# Reshaping a minibinder against a Streptococcus ATPase

Let us begin with the surface that the binder covered on this Streptococcus ATPase. On one side lay a patch of aromatic and methionine side chains, carried on strands and bordered by acidic residues. From there, the surface ran across helices to a proline-rich loop.

The target sequence: MKISVKKEAGHYLFSICYSVSASLAESWDLLATDSGFAHWFPQLNIVGNTLVFEMEGFREVMDLLEYRKNEKIAYRWDSATVSFALSQLENQTLITFEERIPEDFGNEFANAQKDMTGWLVQNECIKKFLEGQEPPVCQPLQEKWRTFLELELEGL

The starting binder, with 88 residues in three helices: GREESERAARRILERVDRALERTLAQARPERREFVREAFDEVASFVEERGRAGASEAEIERGLARLFRGAMNLLFPVAYEAAWRERQQ

Computed backbone of the complex, before any changes:
């Protein structure tokens, strides 16, 4: 995966880019439909023009900002914005994840660095799933990406 | 007042505990400490907000955001279950 973190006007501009052997349609189905969400983020559902998180009756409604089949999904993520863009690259699908996230995102329990770490873990798992590979071991993966981000953010 | 907020927090913590129990039931033994750590952060948030006098609605809104972040980190638990089903 190619990863970039930049700082701009009190925000981090965060991107993760990779290609997968899965088709554009298969990748879209995983990333942008309720049946797809069931495999990597089962608490999420698309309801009209919103993305809804729900767990045990606790509910968050987020604006769905873009929804172009096989091309792009973008949504509000609290005070951040998240998107997945798909394109055909020869016989592979190019996936570009982007997040624009405030430095003061969330609170001490769910801050910007933790959110970005979660998205790194998510995107590595998405790549493995779309390539038919087994899930990675959770704890070492989180520590790897947490440590990576700590160094990248210190350089900003 | 604060007593009402703390009672609301206790009711919410019971729901958080049920969420933890369901998540642990799906988790492999080696992932259970990780799941408990994530839910400990959720529980601490609820307790702090209750002591601070937050309304039940305010606690629930903040909690949904925290759960969303926690589930983002707990993703491999759901993926592992889905993967095993696809292999069968």
């Amino acid at each position: 995966m190619k990863i970039s973190v930049k700082k701009e006007a009190g925000h981090y501009l965060f991107s993760i880019c990779y290609s997968v052997s899965a088709s554009l349609a298969e990748s879209w189905d995983l990333l942008a439909t309720d049946s797809g969400f069931a495999h990597w983020f089962p608490q999420l559902n698309i309801v009209g023009n919103t993305l809804v998180f729900e767990m045990e009756g606790f509910r968050e409604v987020m604006d769905l900002l873009e929804y172009r089949k096989n091309e792009k999904i973008a949504y509000r993520w609290d005070s951040a914005t998240v998107s997945f863009a798909l394109s055909q690259l020869e016989n592979q699908t190019l996936i570009t994840f982007e997040e624009r996230i405030p430095e003061d995102f969330g609170n001490e329990f769910a801050n910007a660095q933790k959110d970005m770490t979660g998205w790194l873990v998510q995107n590595e798992c998405i790549k493995k799933f779309l390539e038919g590979q087994e899930p990675p071991v959770c704890q070492p993966l989180q520590e790897k990406w947490r440590t990576f981000l700590e160094l990248e953010l210190e350089g900003l | 007042g604060r007593e009402e907020s703390e009672r609301a927090a206790r009711r919410i913590l019971e729901r958080v505990d049920r969420a933890l129990e369901r998540t642990l039931a799906q988790a492999r033994p080696e992932r259970r400490e990780f799941v408990r750590e994530a839910f400990d952060e959720v529980a601490s948030f609820v307790e702090e907000r209750g002591r601070a006098g937050a309304s039940e609605a305010e606690i629930e809104r903040g909690l949904a955001r925290l759960f969303r972040g926690a589930m983002n980190l707990l993703f491999p638990v759901a993926y592992e279950a889905a993967w095993r089903e696809r292999q069968q």

Every structure and binding outcome here came from computation, and none was measured. Each mutant was made from, and compared with, the best design up to that point, which I will call the parent sequence.

## R65Y+R68W

With R65Y+R68W, in helix 3, predicted binding was reduced. Both binder arginines had formed salt bridges with target Asp78, and Arg68 also paired with target Glu60 while lying against Phe53, Met62 and Trp77. The mutant could not be placed reliably, so its contacts were unknown. Lost charge pairing was a plausible cause, though neither swap could be blamed alone.

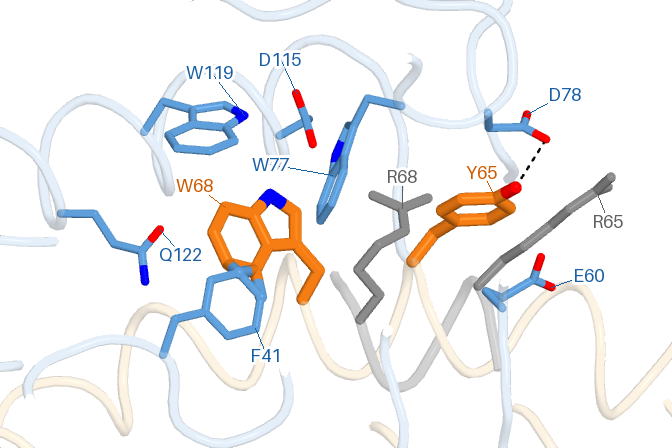
The R65Y+R68W swaps, with old side chains in gray, new ones in orange and target residues, including Glu60, Trp77 and Asp78, in blue. Only one of the repeated predictions is pictured each time, with dashes for its possible hydrogen bonds; a bond that most other predictions lack is treated as absent in the text.

## R15N+E41D

The mutant R15N+E41D, in helices 1 and 2, was less likely to bind, by the model. Binder Asn15 still touched target Phe58 but lacked the arginine's hydrogen bond to the Glu56 backbone. Binder Asp41 lost the glutamate's salt bridge to target Lys114 and rested against Phe109 instead. Either shorter side chain may have lacked the necessary reach.

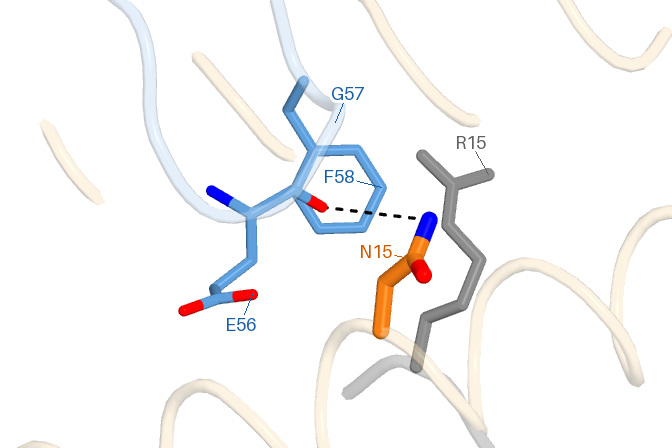
R15N beside target Glu56, Gly57 and Phe58.

## L66N

L66N, in helix 3, left predicted binding essentially unchanged. The leucine had rested on target Phe109 and Ala110, which the asparagine only grazed. New contacts elsewhere, including a salt bridge from binder Arg68 to target Asp115, may have compensated. Like every swap that merely tied, it was not kept.

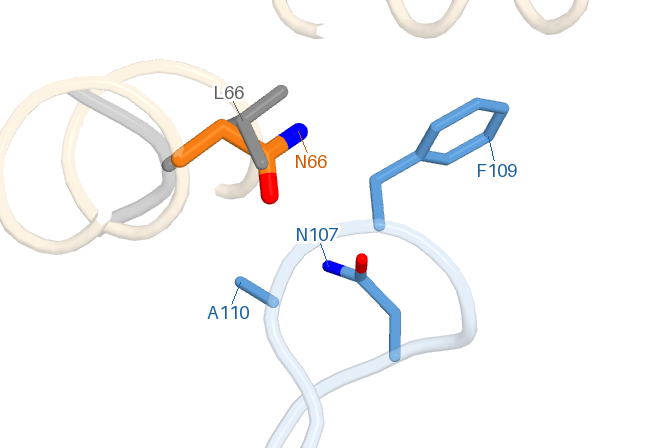
L66N with target Asn107, Phe109 and Ala110.

## R68Y

R68Y was predicted to be harmful, and the model found no dependable placement for it. This time binder Arg65 was intact, so replacing Arg68 alone was enough. Arginine probably suited the site because its hydrocarbon stem could lie against the target's aromatics while its charged tip met Glu60 and Asp78. Neither tyrosine nor tryptophan offered that charge.

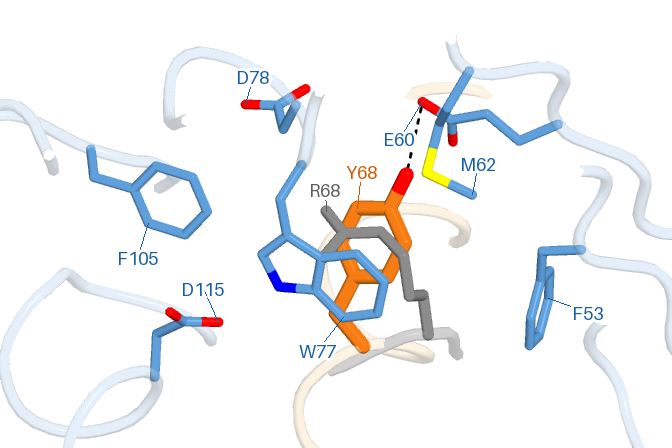
R68Y among target residues including Phe53, Glu60, Trp77 and Asp78.

## Y79Q

Y79Q, late in helix 3, came out about level by the score. The tyrosine had nestled against target Cys125, Phe129, Pro135 and Pro136, with hydrogen bonds to the backbone of Phe129 and Gln133. Glutamine held no consistent contact. Binder Trp83 gained target Phe129, and binder Arg86 gained target His39, but the contacts did not fully explain the tolerance.

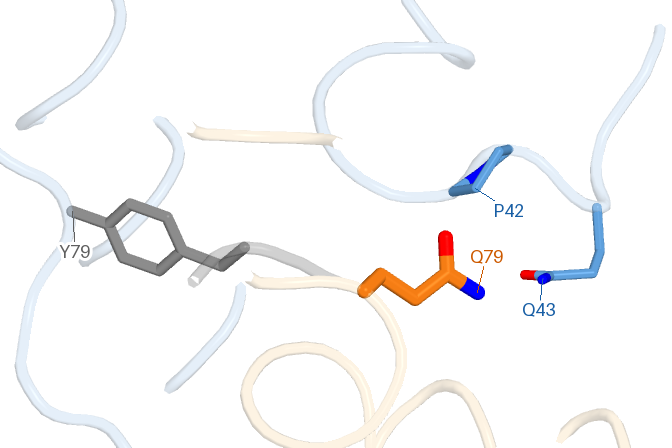
Y79Q, with the old binder laid onto the new pose and target Pro42 and Gln43 drawn.

## F67L

Predicted binding was improved by F67L, in helix 3. The phenylalanine had touched target Phe53, Met55 and Phe58. Leucine kept both aromatic partners, while Met55 now met binder Ala19. Perhaps the smaller hydrophobic side chain let helix 1 settle closer to this patch. This mutant became the parent sequence.

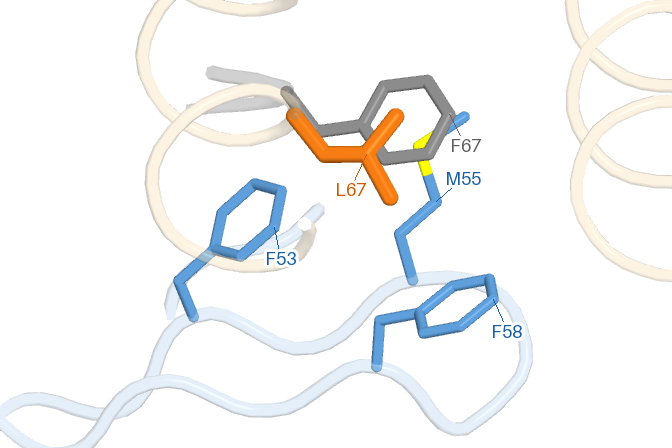
F67L against target Phe53, Met55 and Phe58.

## R15Y

R15Y was inferior by the score. Tyrosine preserved the contact with target Phe58 but lost the hydrogen bond to the Glu56 backbone, and binder Val16 came away from Phe58. Asparagine had lost the same bond, suggesting that packing alone was insufficient here.

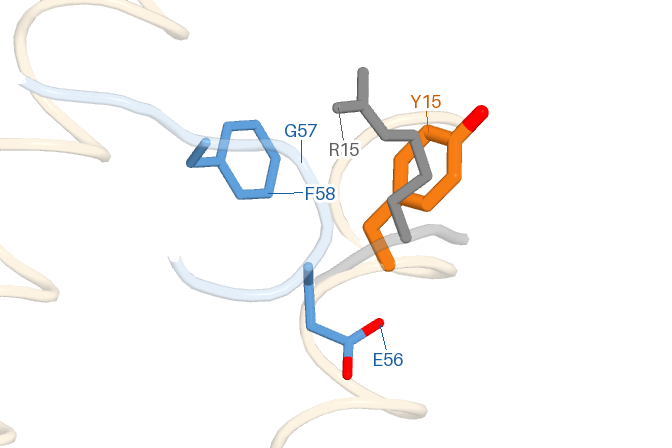
R15Y near target Glu56, Gly57 and Phe58.

## E80A

The helix 3 swap E80A was predicted to be harmless. Glutamate had leaned on target Pro135, which alanine scarcely reached. With no salt bridge to the target at stake, that contact apparently contributed little.

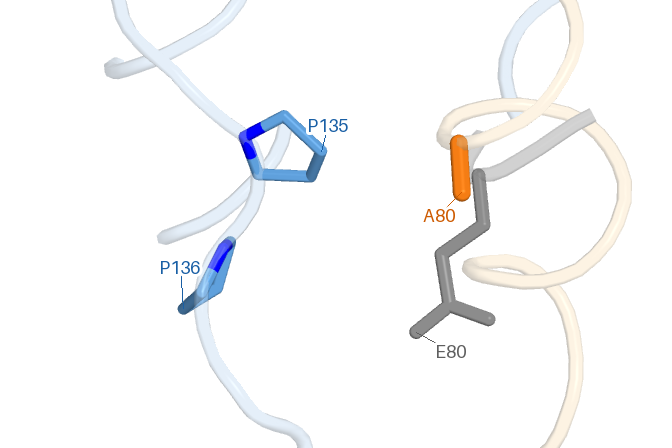
E80A next to target Pro135 and Pro136.

## W83F

W83F, a turn further along, made little difference to predicted binding. Phenylalanine gave up the tryptophan's contact with target Gly132 but still covered Gln133, Glu134 and Pro135. A smaller ring seemed sufficient for this loop.

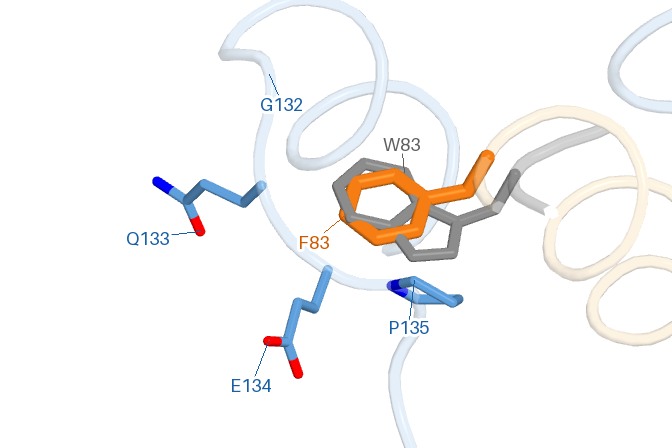
W83F alongside target Gly132, Gln133, Glu134 and Pro135.

## R15F+R86L

The mutant R15F+R86L was far less likely to bind, by the model. Binder Phe15 touched target Phe58, but the bond to the Glu56 backbone was again missing. At the end of helix 3, Leu86 kept the arginine's contact with target Phe129, while binder Tyr79 lost a backbone hydrogen bond to target His39. The result fitted the pattern at position 15, although its size could not be assigned to either swap.

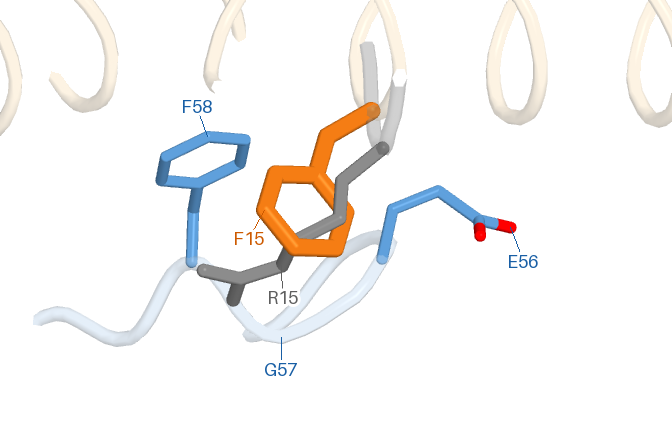
R15F with target Glu56, Gly57 and Phe58.

## F75G

F75G, within helix 3, greatly improved predicted binding. The phenylalanine had pressed against target Gln122 and Cys125, which glycine hardly touched. Glycine usually destabilizes a helix, so consider the neighbors: binder Pro76, Tyr79 and Phe34 gained contacts with target Val121, Glu134 and Gln139, respectively. The bulky ring may have prevented a closer fit. F75G joined F67L in the parent sequence.

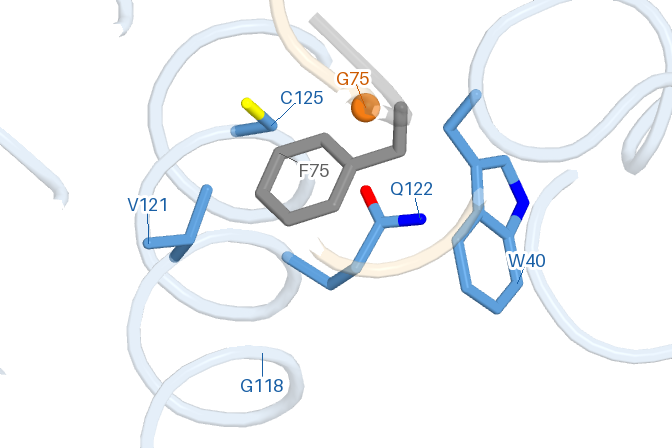
F75G amid target residues including Trp40, Val121, Gln122 and Cys125.

## L73M

With L73M, also in helix 3, predicted binding stayed about the same. Methionine met target Thr117, Gly118 and Gln142 just as leucine had, so the site appeared to accept either medium-sized hydrophobic side chain.

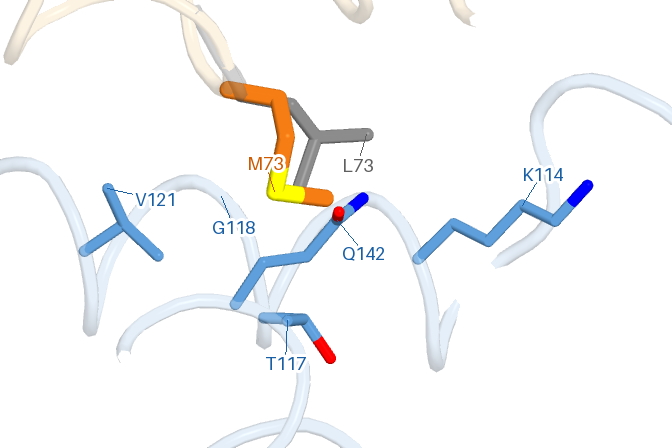
L73M and target residues including Thr117, Gly118 and Gln142.

## R31D+A38Q

The helix 2 mutant R31D+A38Q was superior by the score. Binder Arg31 had lain against target Val137, whereas Asp31 touched Cys138 and hydrogen-bonded to its backbone, a job well suited to a short carboxylate. Binder Gln38 only brushed target Lys114, where alanine had made no lasting contact. Elsewhere, binder Arg28 gained a hydrogen bond to the backbone of target Pro136. A better hold on this stretch may explain the gain, but neither swap was tried alone. Both entered the parent sequence.

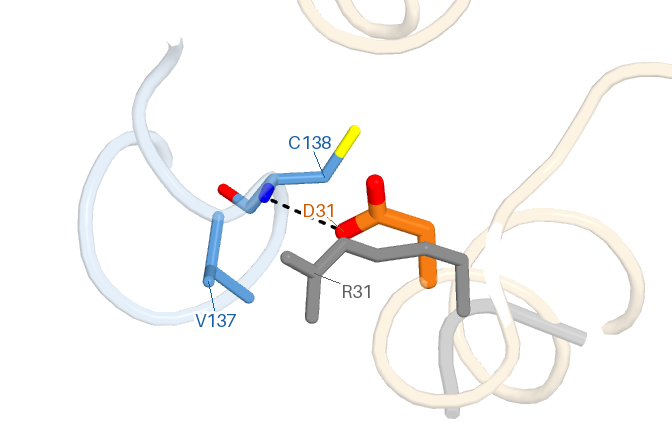
R31D beside target Val137 and Cys138.

## S44R

S44R, in helix 2, was neutral by the model. Serine had sat against target Phe109, and the longer arginine made only glancing contact, with no new salt bridge. This position probably carried little of the interface.

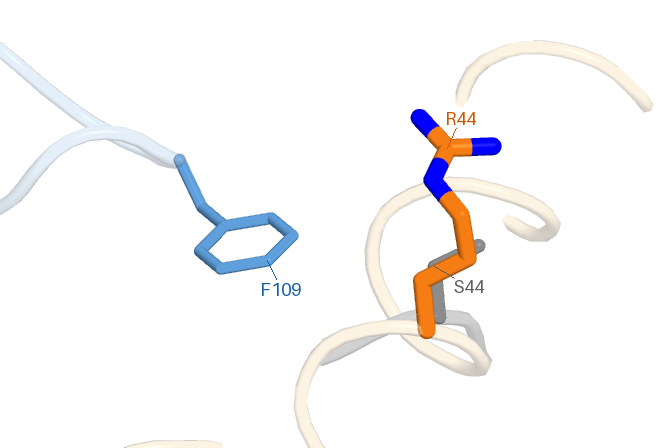
S44R near target Phe109.

## Y79F

Predicted binding was about unchanged by Y79F. The ring kept its packing against target Cys125, Lys128, Phe129 and the proline-rich loop. The hydrogen bonds to the backbone of target Lys128, Phe129 and Gln133 disappeared, as did the main-chain bond to His39. They apparently added little on balance.

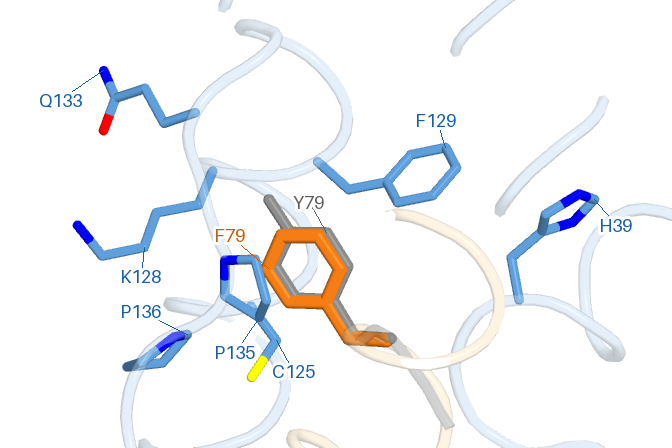
Y79F among target residues including His39, Lys128, Phe129 and Gln133.

## F67L+F75G+R31D+A38Q

The best design overall carried these four swaps, and its predicted binding was greatly improved over the start, with a confidently modelled interface.

Its sequence: GREESERAARRILERVDRALERTLAQARPEDREFVREQFDEVASFVEERGRAGASEAEIERGLARLLRGAMNLLGPVAYEAAWRERQQ

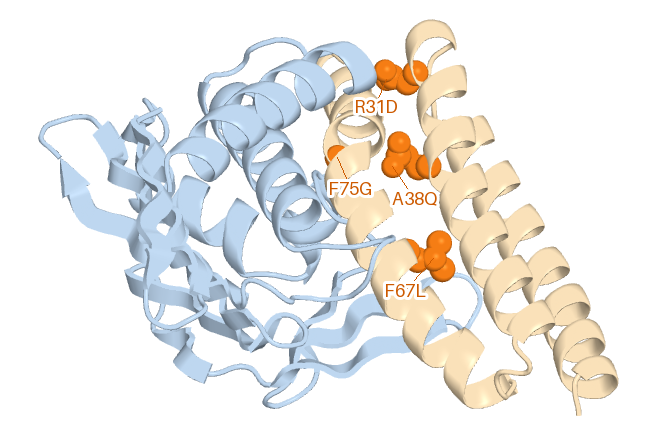
The whole final complex, with the target in pale blue, the binder in pale orange and side chains that differ from the start as orange spheres.

## What this target wanted from a binder

The predictions favored an interface built on binder helix 3. There, Leu67 and Met71 covered the target's hydrophobic patch, and Asn72 hydrogen-bonded to target Gln122, although positions 71 and 72 were never varied. They favored arginine at binder position 68, combining packing with charge pairing, and at 15, reaching the backbone of target Glu56. They also preferred less bulk at 67 and 75, with leucine and glycine over phenylalanine, and they favored Asp31 together with Gln38.

Binder positions 44, 66, 73, 79, 80 and 83 tolerated the swaps tried, even where contacts vanished. The things to avoid, by the model, were aromatic replacements for Arg15 or Arg68, and large rings at 67 and 75, where the target seemed to need room.